# Substitutions in a nanobody directed at ferrous iron transport protein A

The target was ferrous iron transport protein A from unclassified Planctomycetaceae.

Target sequence: MSYTTGMELVPLCAMTAGETGLIREVDGTADFVKRLCEMGLSHGSEIQMLTPGTPCIVAVNHQRISLRGDDEMAIYVEILRPALKN

Starting nanobody, numbered sequentially along the chain: DVQLVESGGGLVQAGGSLGLSCAASGTISKILRMGWYRQAPGKQREMVATSYRRGITEYADSAKGRFTISRDNAKNTVYLQMNSLKPEDTAVYYCNYIIAVSPRYVDNYWGQGTQVTVSS

Predicted starting complex, target first:
């Protein structure tokens, strides 16, 4: 990705359908953080918002994952804004 | 209402060192990321170093091995130690804090910038 304007982090709940981003911070209980790490959701993992809402459905590691309520507000994502689709 | 104050810039000869600091004051909630960026005349602002809450740091290739980011969470302060400075490091250096002001709202704060000039 060549653009630098995506230097902001947004909470997962602020993503719109189709947006892709990199997970940069996860905040929550030790169980929540451990559960996400076990699914491969850690710093630098790519995530795509499929269905916004509560719960929301996201794509990670070629899997669709349902995230509910406060869990989704504790995930902070750097949005990827590519200049061209290649 | 977060205010960032940078210090430590100046003029230095090539091969020299400078330390930058940036202190945050005001109503400070959860800081997600602290970082240093720089912008030389006619160029885009680029990342130099970033530090995340859980201790993960990232450096630009141009900074690796020469620059070290560190932080003091109790003082809400981030530092950049710059060693082996080169003329191409000449730029205005900006600190950046990303702060979760609420669970649903993240805000992005920038300092005014401090000039670093490296002479040959």

All structures and binding outcomes described here were predicted computationally, and none was measured in an experiment.

## The CDR2 and CDR1 contacts

The first step changed binder glutamate 58 to threonine, and predicted affinity decreased. In CDR2, Glu58 had formed a salt bridge with target Arg24 and a hydrogen bond with target His43. Threonine is shorter and uncharged, but the variant could not be placed reliably, leaving the cause uncertain.

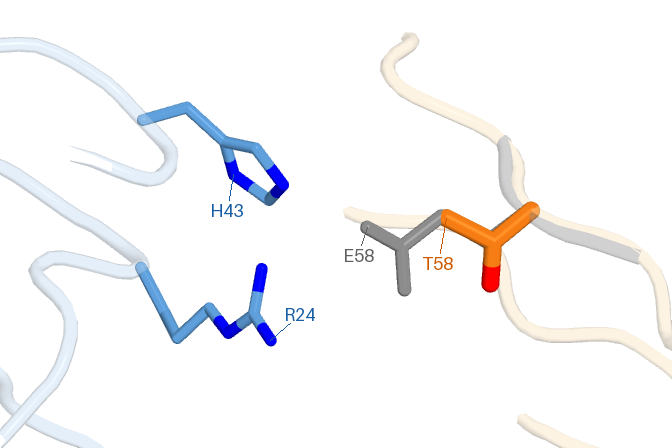
Glutamate 58 (gray) to threonine (orange), overlaid on the earlier pose, with target Arg24 and His43 (blue). Each close-up shows one of several predicted models, with close polar atoms joined by dashes; the text follows the consensus of the predictions, so the two can differ.

With leucine 32 changed to methionine, the binder was predicted to underperform the running best. Leu32, in CDR1, had rested against target Leu9 and Tyr76. No dependable pose emerged for methionine, whose longer chain may have fitted there less well.

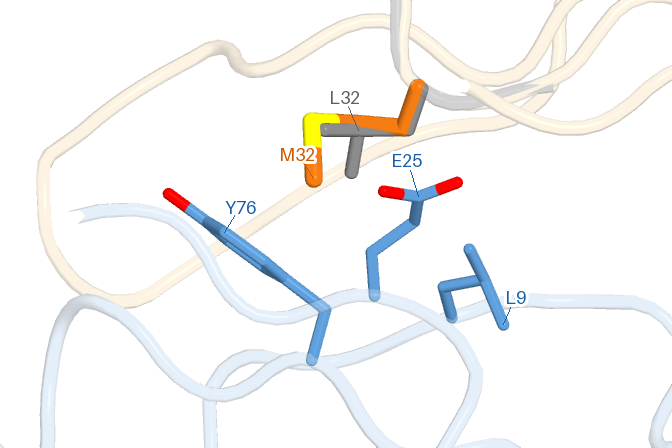
Leucine 32 to methionine, overlaid on the earlier pose, with target Leu9, Glu25 and Tyr76.

## The surface around target Leu9

For isoleucine 98 to tryptophan, modelled affinity was higher than that of the running best. This CDR3 residue kept its contacts with target Glu8 and Leu9 and now reached Met7, while binder Arg33 gained packing against target Leu9 and a salt bridge with Glu78. Either the broad ring or these neighbouring adjustments could have helped. Trp98 was carried forward.

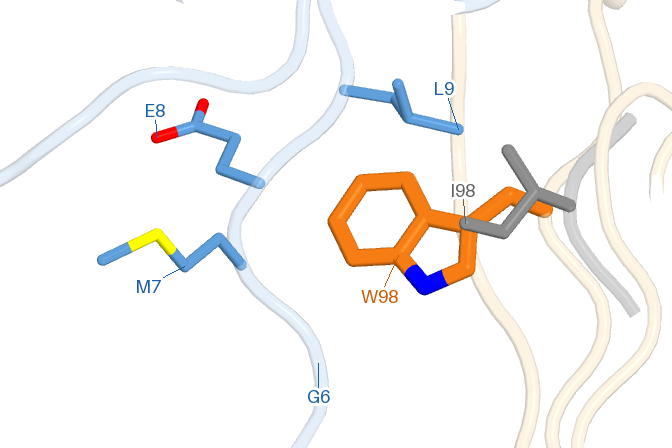
Isoleucine 98 to tryptophan, with target Met7, Glu8 and Leu9.

Changing arginine 33 to isoleucine increased predicted affinity. In CDR1, arginine had hydrogen-bonded to the target's Met7 backbone, paired with Glu78 and touched Leu9; isoleucine kept only the Leu9 contact. The pose shifted, bringing binder Arg45 and Trp110 against target Tyr3 and Thr4, respectively. A compact hydrophobic residue apparently suited this site better than a long charged one, and Ile33 was retained.

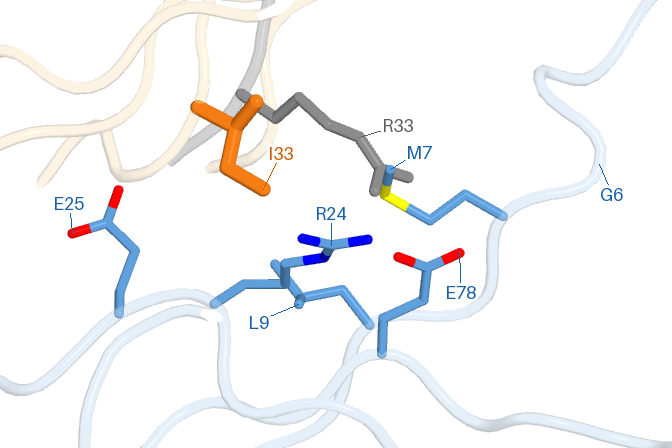
Arginine 33 to isoleucine, with target Met7, Leu9 and Glu78.

## The patch at target Arg24, Glu25 and His43

With tyrosine 52 changed to valine and isoleucine 56 to phenylalanine, both in CDR2, the binder fell far below the running best in the predictions. Tyr52 had lain against target Arg24, Glu25 and His43, whereas valine reached only His43. Position 56 touched target His43 before and after, but binder Arg53 lost its backbone hydrogen bond and packing with target Glu25. The two substitutions' effects could not be separated.

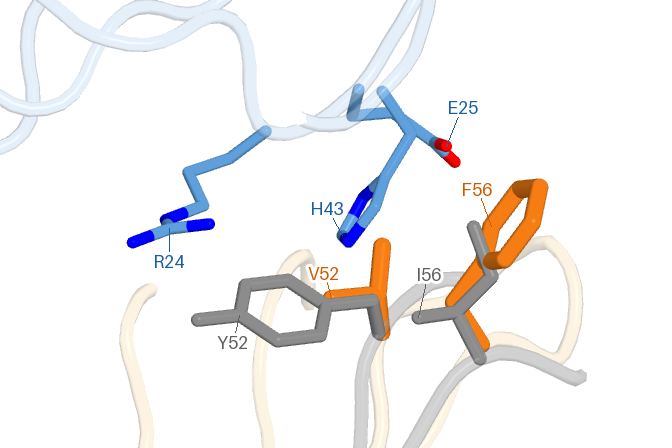
Tyrosine 52 to valine and isoleucine 56 to phenylalanine, with target Arg24, Glu25 and His43.

For tyrosine 52 to serine alone, computed affinity was far lower. Serine hydrogen-bonded to target Glu25 but gave up the ring's packing. This suggested that the patch, although polar, favored a flat surface against its side chains.

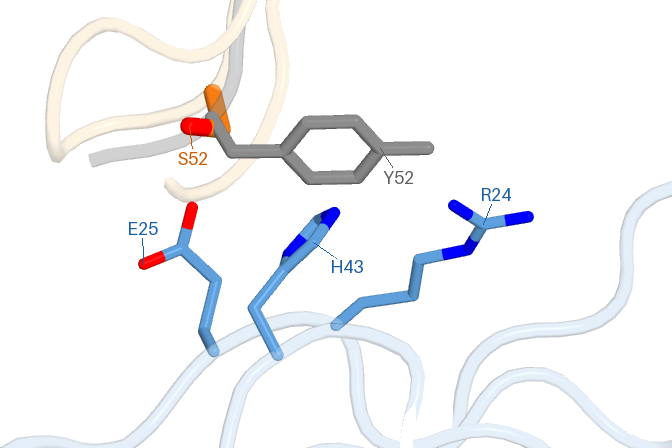
Tyrosine 52 to serine, with target Arg24, Glu25 and His43.

The next step combined tyrosine 52 to asparagine with isoleucine 56 to tyrosine, and predicted affinity decreased sharply. Asn52 hydrogen-bonded to the target backbone at Val26 and Gly28, while position 56 left target His43 for Ala30 and Val33. Binder Arg54 and Glu58 lost their respective bonds to target Val26 and Arg24, so the loop seemed to have slid off its earlier site.

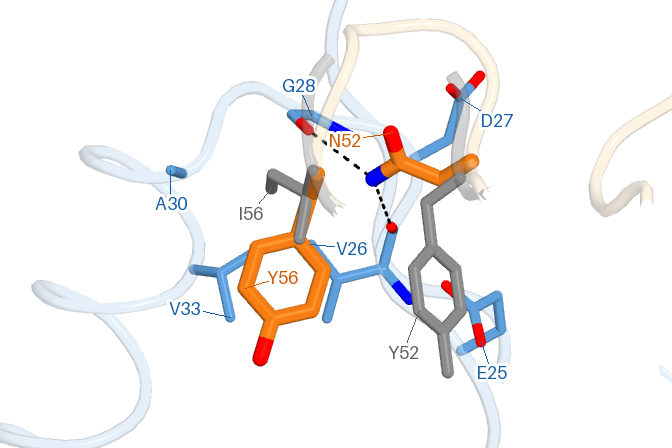
Tyrosine 52 to asparagine and isoleucine 56 to tyrosine, with the old binder overlaid on the new pose beside target Val26, Gly28, Ala30 and Val33.

With tyrosine 52 changed to tryptophan, the binder was expected to underperform the running best. Of tyrosine's target partners, only Arg24 remained, and binder Arg53 again lost its hold on target Glu25. Aromatic character alone appeared insufficient; ring size probably mattered too.

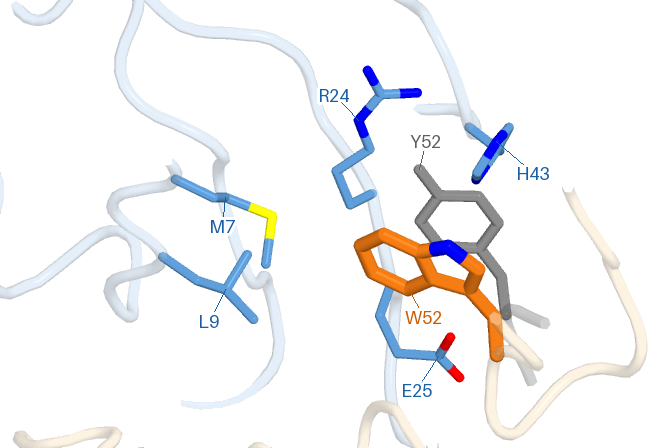
Tyrosine 52 to tryptophan, with target Arg24, Glu25 and His43.

## The hydrophobic face from target Met7 to Tyr76

For tryptophan 98 to phenylalanine, modelled affinity was similar to that of the running best. The smaller ring still covered target Met7 and Leu9, which may have sufficed even though binder Glu58 lost its salt bridge. Trp98 stayed.

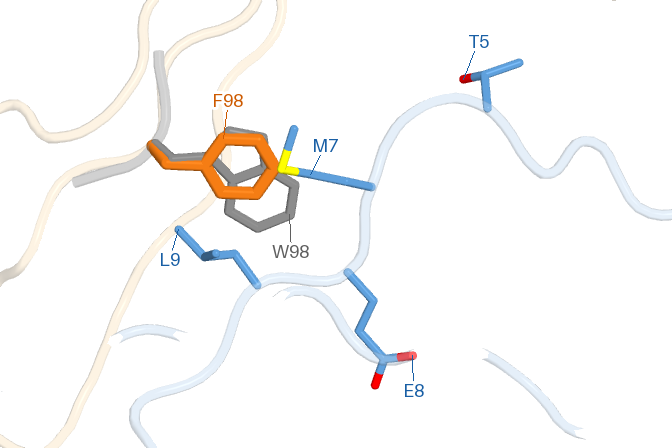
Tryptophan 98 to phenylalanine, with target Met7, Glu8 and Leu9.

Changing leucine 32 to phenylalanine decreased predicted affinity. Leucine by now touched only target Tyr76, and phenylalanine added Glu25 and Asp27. However, binder Ala100 lost target Tyr76 and binder Val106 lost target Pro11, suggesting that the added bulk disturbed CDR3.

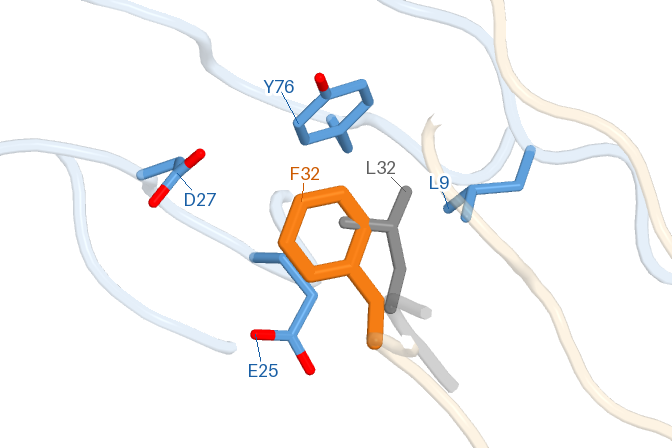
Leucine 32 to phenylalanine, with target Glu25, Asp27 and Tyr76.

With tryptophan 98 changed to valine, the binder roughly matched the running best in computed affinity. Valine kept target Leu9 but lost Met7, which binder Ile33 and Tyr52 now touched, perhaps in compensation. The substitution was not adopted.

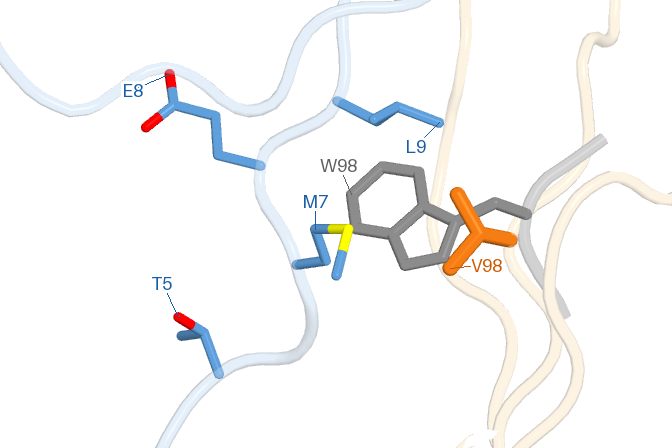
Tryptophan 98 to valine, with target Met7, Glu8 and Leu9.

For valine 106 to tyrosine, predicted affinity was far lower. This CDR3 valine had nestled among target Leu9, Val10, Pro11 and Tyr76. The variant had no reliable pose, plausibly because a large, polar-tipped ring could not fit that hydrophobic site.

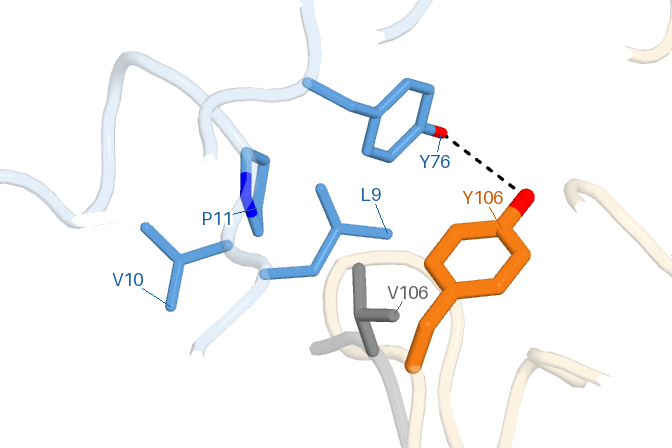
Valine 106 to tyrosine, overlaid on the earlier pose, with target Leu9, Val10, Pro11 and Tyr76.

Changing leucine 32 to tryptophan greatly decreased modelled affinity. Leucine had rested on target Tyr76, whereas the variant's placement was uncertain. Together with methionine and phenylalanine, this result implied little room for anything longer or bulkier than leucine.

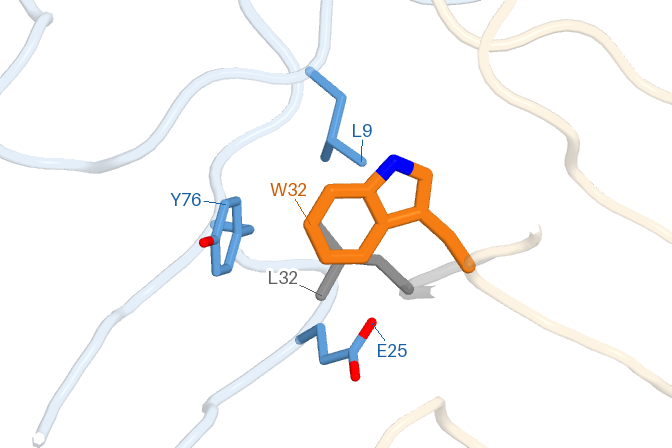
Leucine 32 to tryptophan, overlaid on the earlier pose, with target Leu9, Glu25 and Tyr76.

With tyrosine 52 changed to phenylalanine and valine 106 to leucine, the binder was predicted to outperform the running best. Phe52 preserved the packing against target Arg24, Glu25 and His43 and added Met7, while Leu106 kept all of valine's partners. Removing the hydroxyl may have suited the nonpolar methionine, and leucine may have filled its site more fully, but neither was tested alone. Both were carried forward.

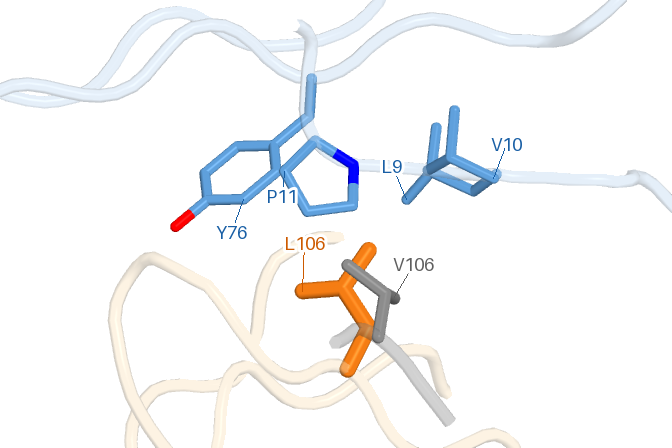
Valine 106 to leucine, with target Leu9, Val10, Pro11 and Tyr76.

For tryptophan 98 to methionine, computed affinity was far lower than that of the new running best. Methionine kept target Leu9 but lost Met7, and the backbone of binder Arg45 lost a hydrogen bond to target Thr5. Valine had given up target Met7 harmlessly in the earlier design, so that loss alone did not explain the drop.

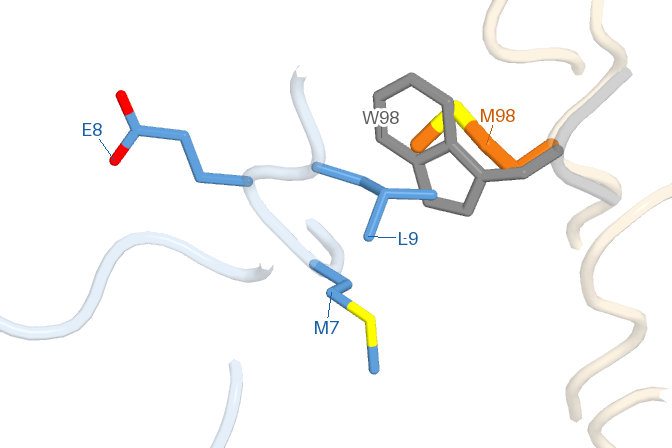
Tryptophan 98 to methionine, with target Met7, Glu8 and Leu9.

## The target's N-terminus and the interface rim

Changing glutamate 58 to aspartate increased predicted affinity. The shorter acid exchanged the salt bridge with target Arg24 for packing against Met1 and a hydrogen bond to Tyr3. Binder framework residues Tyr37 and Met47 also gained contact with target Thr5 and Met1, respectively. Closer engagement of the target's N-terminal loop probably accounted for the gain, and Asp58 was retained.

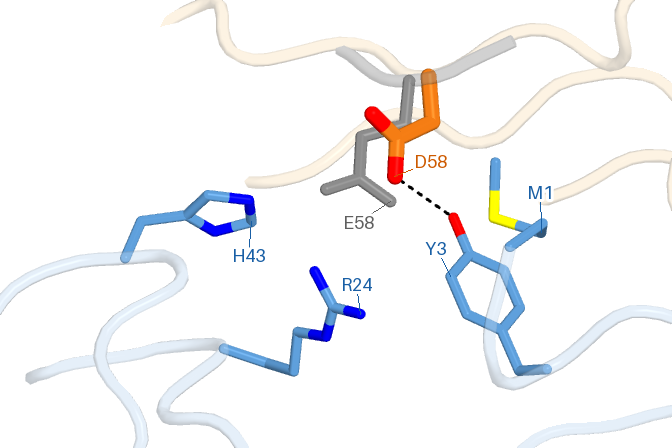
Glutamate 58 to aspartate, with target Met1, Tyr3, Arg24 and His43.

With alanine 100 changed to isoleucine, the binder underperformed the running best in the predictions. This CDR3 alanine had only grazed target Tyr76, whereas isoleucine pressed against it, and binder Leu32 gained target Glu25. These added contacts did not explain the decline.

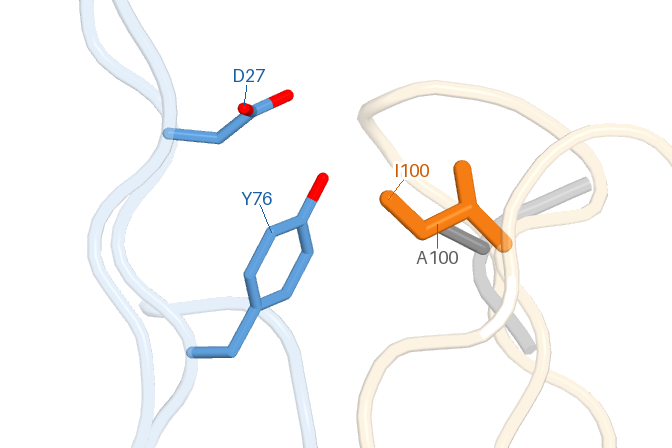
Alanine 100 to isoleucine, with target Asp27 and Tyr76.

For threonine 50 to valine together with tyrosine 59 to phenylalanine, modelled affinity was lower. Each substitution removed a CDR2 hydroxyl. Thr50 had packed against and hydrogen-bonded to target Tyr3, and Tyr59 had brushed target Met1; neither replacement held a stable contact. Framework contacts with target Met1 and Thr5 also disappeared, suggesting a loosened N-terminal loop, although neither substitution could be blamed individually.

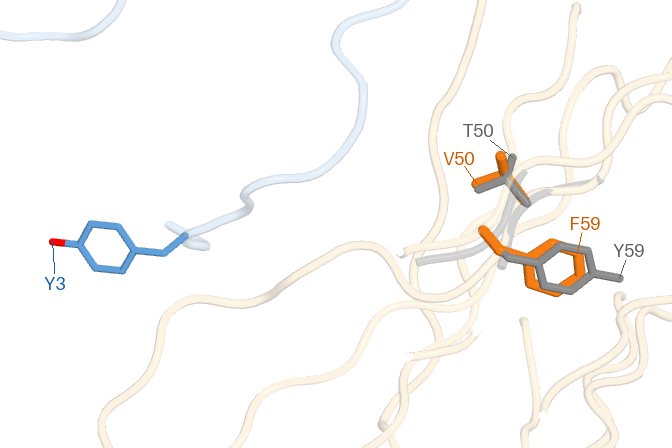
Threonine 50 to valine and tyrosine 59 to phenylalanine, with target Tyr3.

## What the predictions favored

The best design carried Ile33, Phe52, Asp58, Trp98 and Leu106. It was predicted to bind far better than the starting nanobody, with a confidently modelled interface.

Its sequence was: DVQLVESGGGLVQAGGSLGLSCAASGTISKILIMGWYRQAPGKQREMVATSFRRGITDYADSAKGRFTISRDNAKNTVYLQMNSLKPEDTAVYYCNYWIAVSPRYLDNYWGQGTQVTVSS

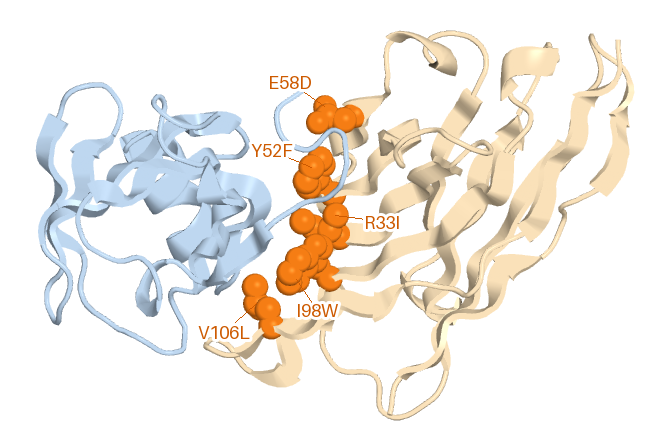
The whole final complex, with the target in pale blue, the binder in pale orange and side chains differing from the start as orange spheres.

The predictions favored well-fitted hydrophobic side chains over target Met7, Leu9, Pro11 and Tyr76: leucine at binder positions 32 and 106, isoleucine at 33 and tryptophan at 98, where phenylalanine and valine had served about equally in an earlier design. Target Arg24 and His43 were best met by a single six-membered ring at binder position 52, beside Arg53 and Arg54, which hydrogen-bonded to target Glu25 and Val26. The target's N-terminal loop was best held with binder Thr50 and Asp58 as short polar partners for target Tyr3.

The predictions disfavored enlarging binder positions 32 and 100, placing small residues or tryptophan at 52, and introducing threonine at 58, methionine at 98 or tyrosine at 106. They also disfavored removing the hydroxyls at 50 and 59 together. Overall, side-chain fit appeared to matter more than adding contacts or preserving every salt bridge.